The surface that matters here is a helical one. It is built mostly from helices near the start of the target's chain, with a short loop at the very beginning, and it mixes greasy patches with both positive and negative charges. The target is the RNA polymerase sigma factor 70 region 4 type 2 domain-containing protein from Paracoccus, and the binder is a nanobody, a single antibody domain that reaches its target mainly through three loops, CDR1, CDR2 and CDR3. Residues in both chains were numbered straight along the sequence.

Target sequence: MDQGGAKLQDDLGKVRTFARLICVDDESAAALLERALKEAIQLAEQGMVIDVAVRMLALMCSDPSLQAPKIVAFEPAARHGHDALVAGIRALPLPQRRALVLLDVLRLSPHDAMRVLNLDRRLLESRRDAARVMLRKMLGR

Starting binder sequence: QVQLQESGGGLVQAGGSLRLSCAASGSRFNFLFMGWYRQAPGKQREFVAISARGVELYAGSVKGRFTISRDNAKNTVYLQMNSLEPEDTAVYYCNVWNLAYDYWGQGTQVTVSA

This is the structural model for those sequences.
């Protein structure tokens, strides 16, 4: 925590990006992020946290408030580049979306992503690969 | 469009106190995090304190001496800096962010003389 502002800012940025891409609306994303941060700080105060970013991501993935998204359709015609990519990611089924976001967007190591999702490597990579196929199809690639 | 204005920096002797303020102007936004970073000459920018809704986090070097607080109605974050040491000399930057954007202030100089 006392390494430098760059590491903390980078870690919180990763967690913010995850929440944004996993939740379909900003209110639920904000609420989830606040709960995860509060729990991570409480665990750190008890001496139980080594990697704040990985711990927060894991807490967010285990939170029972993650519900099916309200947006069920991807509409590609009005979007380009980054906006189309974000919309496509948010339309993925949640198991595949989590794997893709952790590995491809946040660039976590496979080891850390396995810890976050409590999955073995083969299932993690299978979900990420399926997400890539679905996303390419949505974006016409 | 959000503009950040820091104030409250200056020259103070060791053992003294300063209070920094950072006001966000523009449309009212609900920021998730508001915080302070600092950068001494020739060093990397380092974390000082961050306030999320309901939780505060401090760098180990300032814990117990600095207190962060926020006034959400005014979109303003404060840093009360007590028992200042020469090692606290730096440009202090306000940083605020929500899910889509993060913003940095211009910085305010804090100089602590022996």
């Amino acid at each position: 925590m006392d390494q430098g502002g760059a590491k903390l800012q980078d870690d919180l940025g990763k967690v913010r990006t995850f929440a944004r891409l996993i939740c379909v609306d900003d209110e639920s994303a904000a609420a989830l992020l606040e709960r995860a941060l509060k729990e991570a700080i409480q665990l750190a105060e008890q001496g139980m946290v080594i990697d704040v970013a990985v711990r927060m991501l894991a807490l967010m993935c285990s939170d029972p408030s993650l519900q099916a998204p309200k947006i069920v359709a991807f509409e590609p015609a009005a979007r380009h580049g980054h906006d189309a990519l974000v919309a496509g990611i948010r339309a993925l089924p949640l198991p595949q979306r989590r794997a893709l976001v952790l590995l491809d967007v946040l660039r976590l190591s496979p080891h850390d992503a396995m810890r976050v999702l409590n999955l073995d490597r083969r299932l993690l990579e299978s979900r990420r690969d399926a997400a890539r196929v679905m996303l390419r199809k949505m974006l016409g690639r | 469009q959000v503009q950040l204005q820091e104030s409250g920096g200056g020259l103070v002797q060791a053992g003294g106190s300063l209070r920094l303020s950072c006001a966000a102007s523009g449309s009212r936004f609900n920021f998730l995090f508001m915080g302070w970073y600092r950068q001494a000459p020739g060093k990397q920018r380092e974390f000082v304190a961050i306030s999320a809704r309901g939780v505060e986090l401090y760098a180990g070097s300032v814990k117990g001496r600095f207190t962060i607080s926020r006034d959400n109605a005014k979109n303003t974050v404060y840093l009360q800096m007590n028992s200042l040491e020469p090692e606290d000399t730096a440009v202090y930057y306000c940083n605020v962010w929500n899910l889509a954007y993060d913003y940095w202030g211009q910085g305010t100089q804090v100089t602590v003389s022996a």

On the target, the nonpolar part of this surface included L8, L12, A29, A30, L33, L37 and I41. Around it sat the positive residues R16, R20 and K38 and the negative residues D26, E27, E34 and E45. A good binder therefore had grease to cover and charges to answer. The starting binder could not be placed on the target with confidence, so its own contacts were unknown. Structures and effects alike were computed from modelled interfaces, not measured in an experiment.

The first design carried three replacements: L32R in CDR1, V55D in CDR2 and W97Q in CDR3. For this variant, predicted affinity for the target fell relative to the parent sequence, which at this point was the starting binder. Neither version had a trustworthy placement, so no contact could explain the drop. All three replacements exchanged a nonpolar side chain for a charged or polar one, and that may have cost the binder greasy surface, but the three were never separated. The parent sequence stayed as it was.

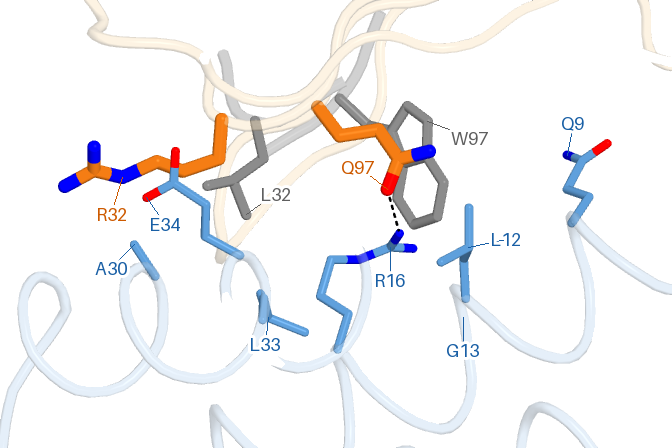
Close-up of W97Q and L32R, with the old side chains in gray, the new ones in orange and target residues Q9, L12, G13, R16, A30, L33 and E34 in blue. Dashes in these pictures mark polar contacts in a single prediction; some don't hold up in repeat predictions, and the text doesn't count them.

The second design kept to CDR3, with W97I, L99R and Y101F together. This variant was predicted to bind the target worse than the parent sequence. Again there was no reliable placement before or after, so the contacts were silent. W97I and Y101F kept their positions largely nonpolar, while L99R brought in a positive charge. That made L99R a reasonable suspect, but no more than that. The starting binder remained the parent.

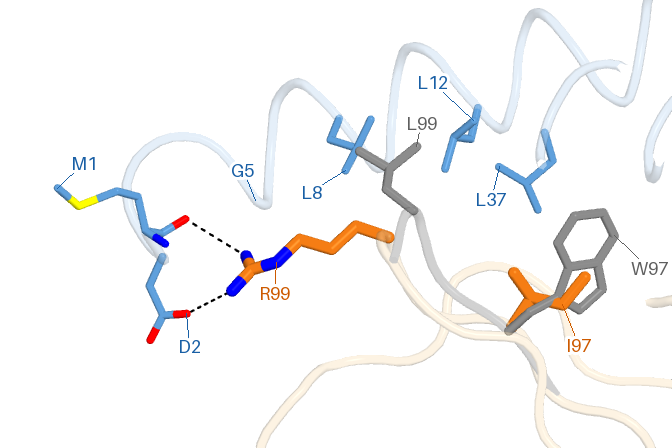
Close-up of L99R and W97I, with the old binder laid onto the new pose and target residues M1, D2, G5, L8, L12 and L37 drawn.

The third design returned to position 99 in CDR3 with one replacement, L99D. Computationally, the binder carrying L99D bound unfavorably compared with the parent sequence. With only one change, the loss belonged to this position, though without a confident model the contacts could not say how it arose. A likely reading is that a negative charge suited this spot less well than a nonpolar side chain did. The parent sequence was unchanged.

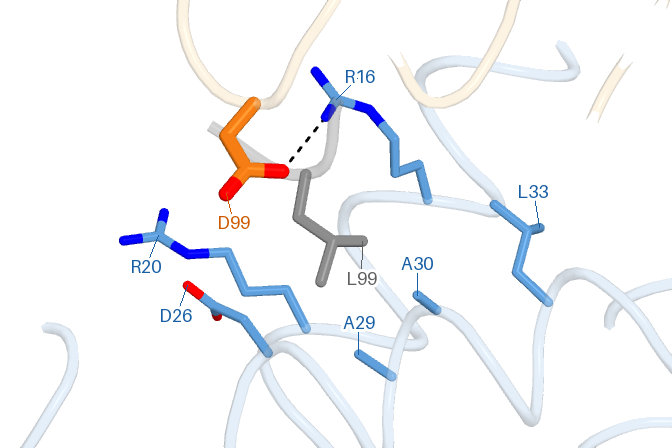
Close-up of L99D, with target residues R16, R20, D26, A29, A30 and L33 drawn.

The fourth design changed the same CDR3 residue, this time as L99M. Introduced into the parent sequence, L99M produced a large predicted gain in binding to the target. It also came with a confident placement. M99 of the binder lay against the target's A29, A30 and L33, and against R16, R20 and D26 beside them. Methionine is nonpolar, long and flexible, which probably let it follow a surface where small greasy residues sit among charged ones. Why leucine, also nonpolar, did so much less could not be read from contacts, because the older binder had none to compare. L99M was carried forward as the new parent sequence.

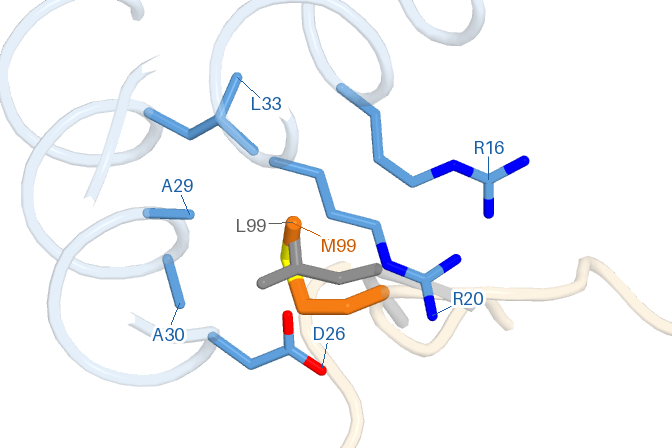
Close-up of L99M, with target residues R16, R20, D26, A29, A30 and L33 drawn.

The fifth design moved to the end of CDR2 with L57S. For the L57S variant, predicted affinity for the target fell relative to the parent sequence. L57 had rested on the target's M1 and I41, and S57 reached only I41. Elsewhere, binder Y37 lost a hydrogen bond to target Q9. Serine is smaller and more polar than leucine, so it probably covered this greasy edge less well. The L99M binder stayed the parent.

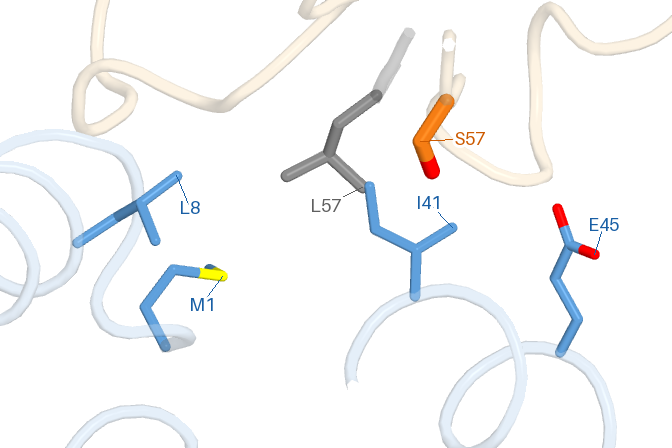
Close-up of L57S, with target residues M1, L8, I41 and E45 drawn.

The sixth design also worked in CDR2, with A52L. It was predicted to bind the target about as well as the parent sequence. A52 had only grazed the target's L37, whereas L52 lay firmly against L33, E34 and L37. Binder R53 also gained a salt bridge with target E27 and contact with A30. Against that, binder L32 let go of E34, F33 of L37 and V55 of I41. The larger nonpolar side chain filled its own spot, and the losses around it probably offset the benefit. A52L was not carried forward on its own.

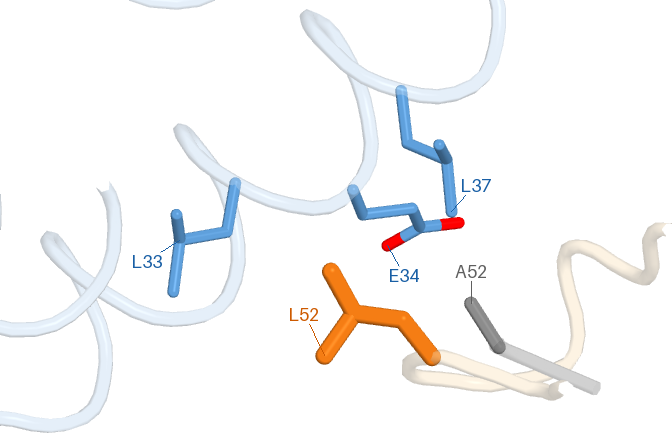
Close-up of A52L, with target residues L33, E34 and L37 drawn.

The seventh design joined R53G in CDR2 to A100Y and Y101G in CDR3. Computationally, the binder carrying these three bound unfavorably compared with the parent sequence. R53 had lain along the target's E34, and G53 was left just within reach of E34 and K38. Y100 was as loosely placed as A100 had been, and position 101 lost a backbone hydrogen bond to target R16. Binder F47 and W97 also gave up contacts with L8, Q9 and G13, though other CDR2 residues picked some up. Glycine has no side chain to offer, which probably hurt at 53 or 101, but the group could not be divided. The parent sequence held.

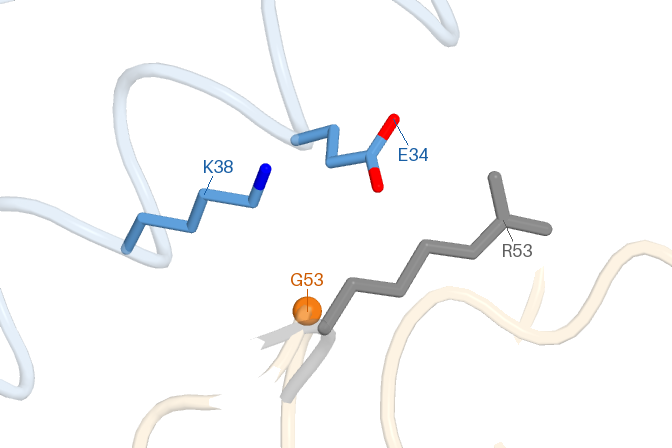
Close-up of R53G, with the old binder laid onto the new pose and target residues E34 and K38 drawn.

The eighth design paired two CDR1 replacements, L32I and F33K, with N95G at the start of CDR3. Introduced into the parent sequence together, they produced a large predicted loss in binding to the target, and the confident placement disappeared. Before, L32 had touched the target's A30 and E34, F33 had covered L12 and L37, and N95 had sat loosely near Q9. F33K was the most drastic change in chemistry, putting a positive charge where an aromatic ring had met two leucines. That may have been the main damage, but nothing isolated it. The parent sequence did not change.

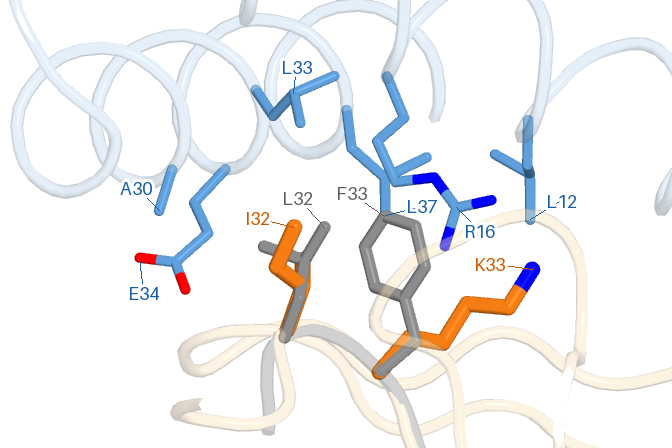
Close-up of L32I and F33K, with the variant laid onto the earlier design's pose and target residues L12, R16, A30, L33, E34 and L37 drawn.

The ninth design brought back A52L and added G54S, also in CDR2, and W97M in CDR3. For this combination, predicted affinity for the target rose relative to the parent sequence, by a clear but not a large step. L52 again covered the target's L33, E34 and L37. G54 had made no steady contact, while S54 hydrogen-bonded to E34 and K38, with its backbone bonding to E34 as well. M97 kept the old tryptophan's contacts with Q9, L12 and G13 but gave up R16. A polar serine beside two charged target residues is a plausible source of help. Since A52L alone had been level, the gain needed G54S, W97M or the combination, and which one remained open. All three joined L99M in the new parent sequence.

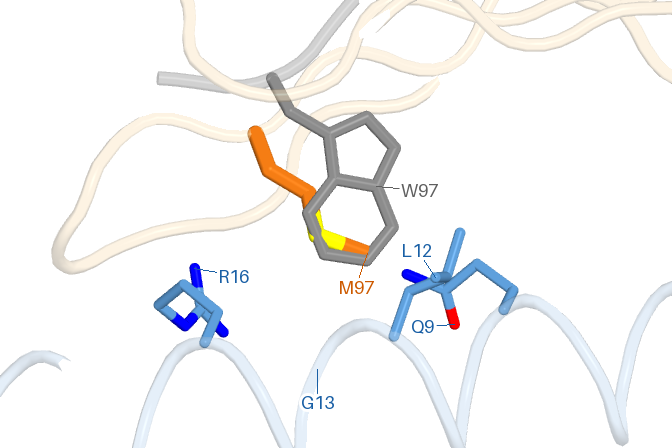
Close-up of W97M, with target residues Q9, L12, G13 and R16 drawn.

The tenth design tested A100Y in CDR3 by itself. It was predicted to bind the target about as well as the parent sequence. A100 had only skirted the target's R16 and R20. Y100 lay against R20 and D26 and hydrogen-bonded to D26, and the backbone of binder M99 gained a hydrogen bond to R20. On paper that looked like an improvement, and the contacts did not explain why none was predicted. The parent sequence was kept.

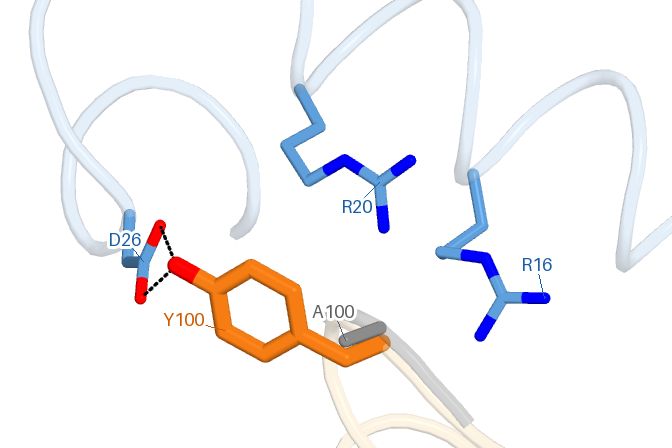
Close-up of A100Y, with target residues R16, R20 and D26 drawn.

The eleventh design changed the neighboring CDR3 residue, Y101M. Computationally, the binder carrying Y101M bound comparably to the parent sequence. Both side chains only skimmed the target's R16. With so little resting on this side chain, exchanging an aromatic ring for a flexible nonpolar chain probably had little to disturb. Y101 stayed in the parent.

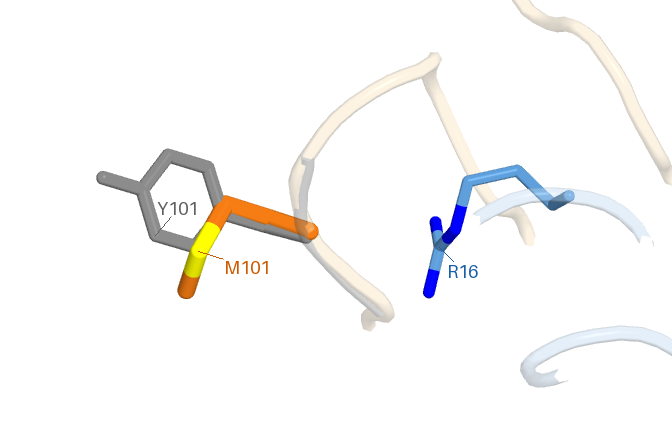
Close-up of Y101M, with target residue R16 drawn.

The twelfth design combined L57Y in CDR2 with M97D and D102E in CDR3. Introduced into the parent sequence, the three produced a predicted loss in binding to the target. Y57 covered both M1 and I41 of the target, where L57 had touched only I41. D97 formed a salt bridge with R16 but abandoned Q9, L12 and G13. E102 kept the hydrogen bond to Q9 and lost D102's own salt bridge with R16, and the backbone bond from binder N98 to R16 went too. One salt bridge had in effect replaced another while greasy contact was given up, which may explain the loss. The effects were not separated, and the parent sequence stood.

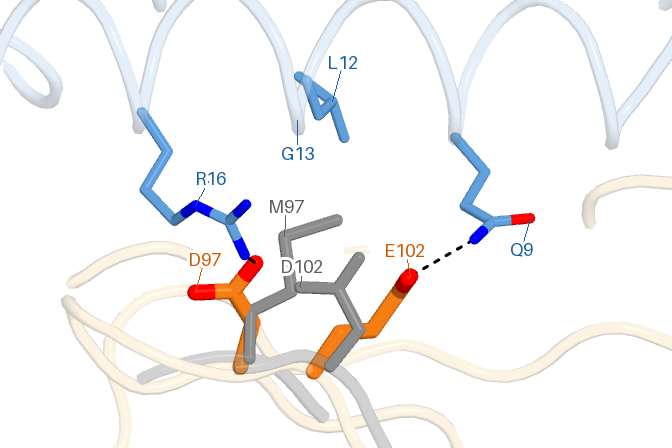
Close-up of M97D and D102E, with target residues Q9, L12, G13 and R16 drawn.

The thirteenth design put L32Y in CDR1 together with M97Y and N98E in CDR3. For this variant, predicted affinity for the target fell sharply relative to the parent sequence. L32 had touched the target's R16, A30 and L33, and Y32 shifted toward D26, E27 and A30. Y97 held only R16, where M97 had covered Q9, L12 and G13. E98 lost the backbone hydrogen bond to R16, and binder I50 came away from L8 and L12. Bulkier rings in two places probably pushed the loops off the greasy patch, though no single replacement could be blamed. The parent sequence was retained.

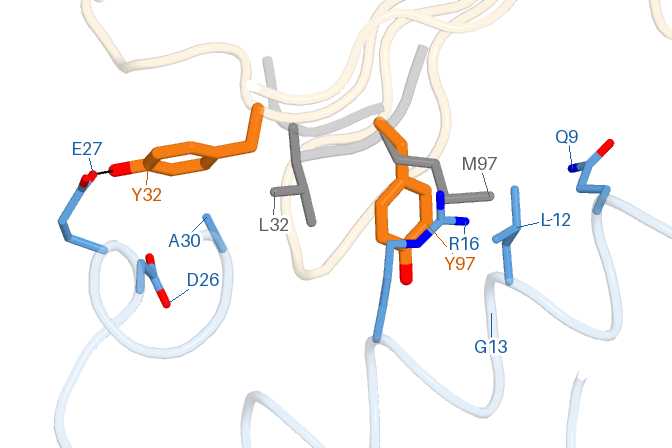
Close-up of L32Y and M97Y, with target residues Q9, L12, G13, R16, D26, E27 and A30 drawn.

The fourteenth design carried F33Q in CDR1, E56L in CDR2 and N98Y in CDR3. It was predicted to bind the target far worse than the parent sequence, and the whole binder shifted on the surface. F33 had covered the target's L12, while Q33 turned to R16 with a hydrogen bond. E56 had only brushed I41, and L56 touched nothing steadily. Y98 lost the backbone bond to R16 and ended loosely near D26. Swapping an aromatic ring for a polar side chain over L12 was a likely cost, but it was tangled up with the change at 98. The parent sequence remained.

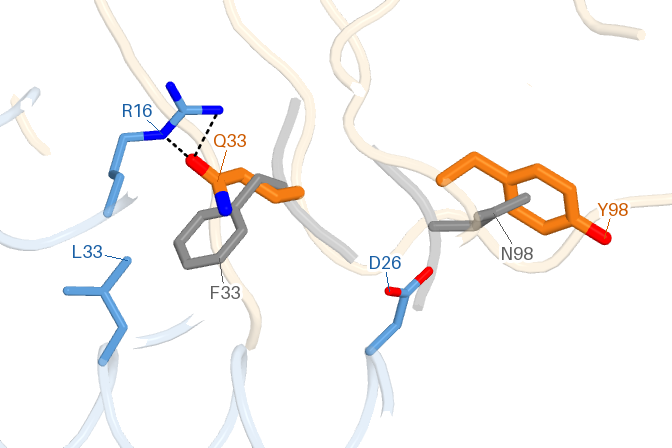
Close-up of F33Q and N98Y, with the old binder laid onto the new pose and target residues R16, D26 and L33 drawn.

The fifteenth design made one CDR2 replacement, V55P. Computationally, the binder carrying V55P bound very unfavorably compared with the parent sequence. V55 had rested on the target's L37 and K38, and P55 rested on E34 and K38 instead. Binder I50 lost L12, L52 lost L33, and M97 exchanged Q9 for R16. Less nonpolar contact probably contributed, although so large a fall seemed more than these shifts alone would explain. V55 was kept in the parent.

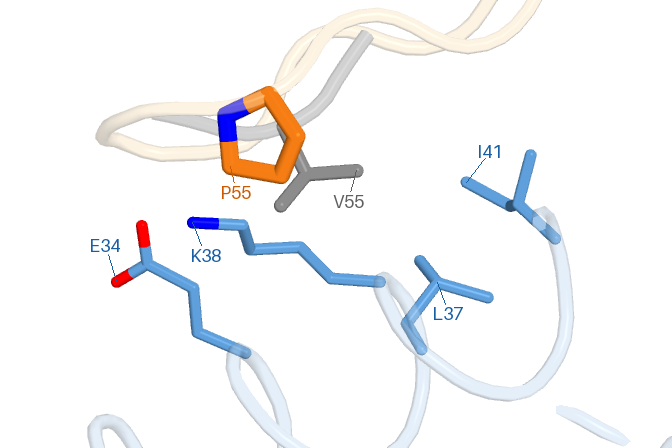
Close-up of V55P, with target residues E34, L37, K38 and I41 drawn.

The sixteenth design altered the next-door CDR2 residue, S54T. Introduced into the parent sequence, S54T produced no net predicted change in binding to the target. T54 kept the backbone and side-chain hydrogen bonds to target E34 and lost the one to K38. Threonine carries the same kind of hydroxyl group as serine, which probably preserved what mattered. S54 stayed.

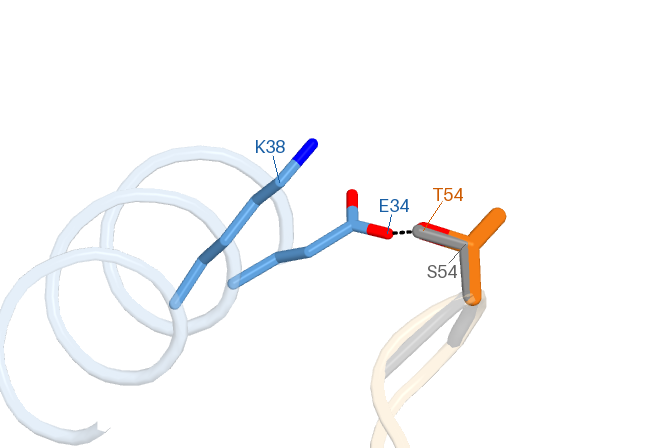
Close-up of S54T, with target residues E34 and K38 drawn.

The seventeenth design placed a tryptophan in CDR3, N98W, with nothing else changed. For the N98W variant, predicted affinity for the target fell steeply relative to the parent sequence, and no confident placement survived. N98 had met the target through its backbone, with a hydrogen bond to R16. A large aromatic side chain probably could not be housed while the loop stayed that close. The parent sequence was left alone.

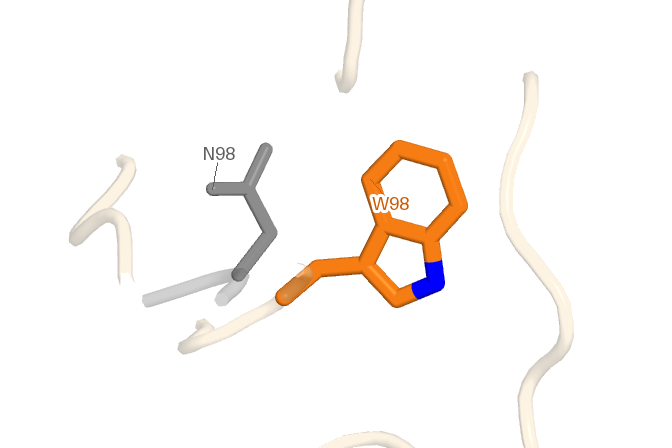
Close-up of N98W, with no target residue close enough to be drawn.

The eighteenth design used a different aromatic residue at the same CDR3 position, N98F. It was predicted to bind the target far worse than the parent sequence, again without a confident placement. The backbone bond from N98 to target R16 could no longer be seen. Phenylalanine is smaller than tryptophan but still much bulkier and greasier than asparagine, so the same inference about size held. N98 kept its place.

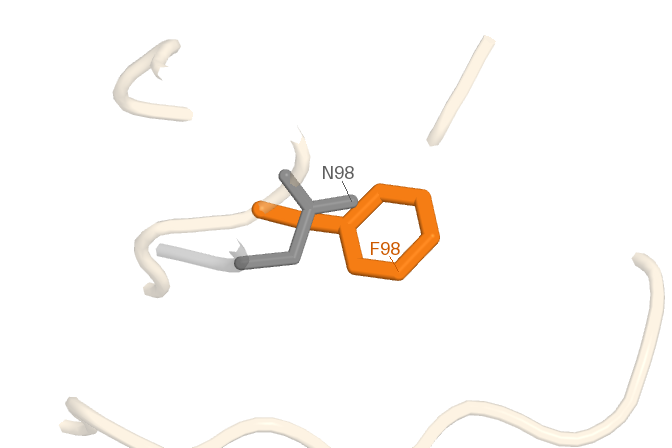
Close-up of N98F, with the variant laid onto the earlier design's pose and no target residue close enough to be drawn.

That left the binder from the ninth design as the best overall. It carried A52L, G54S, W97M and L99M, and it was predicted to bind far better than the starting binder, with a confident modelled interface.

Best binder sequence: QVQLQESGGGLVQAGGSLRLSCAASGSRFNFLFMGWYRQAPGKQREFVAISLRSVELYAGSVKGRFTISRDNAKNTVYLQMNSLEPEDTAVYYCNVMNMAYDYWGQGTQVTVSA

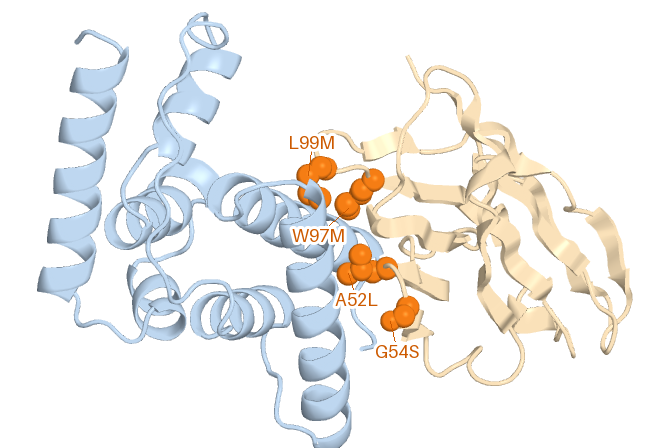
The whole complex, with the target in pale blue, the binder in pale orange and the side chains that differ from the starting binder as orange spheres.

What did this target want from a binder? The predictions favored a nonpolar core ringed by matched charges. In CDR3, position 99 favored methionine against A29 and A30, and aspartate there was worse by itself. Position 97 did well with methionine over L12, though its share of the gain was never isolated, and the polar, charged or aromatic versions tried there all arrived in losing groups. Position 98 favored asparagine. Tryptophan and phenylalanine were each heavily penalized alone, and glutamate and tyrosine appeared only in combinations that failed.

In CDR2, the predictions favored a leucine at 52 over L33 and L37, at least alongside its partners, and a small hydroxyl side chain at 54 facing E34. They favored valine over proline at 55, and leucine over serine at 57, near I41. Arginine at 53 paired with E27 and E34, and losing it coincided with a worse result, though other changes came with it. In CDR1, L32 and F33 covered A30, L33 and L12, and every group that altered either one lost ground, so keeping both nonpolar is the cautious choice. D102, bridging to R16, deserves similar care.

Positions 100 and 101 looked tolerant, since A100Y and Y101M each left the prediction level. The things to avoid, on these predictions, are charge at position 99, bulk at 98 and proline at 55. A new contact was also no guarantee of a gain, because several designs gained one and came out level or worse.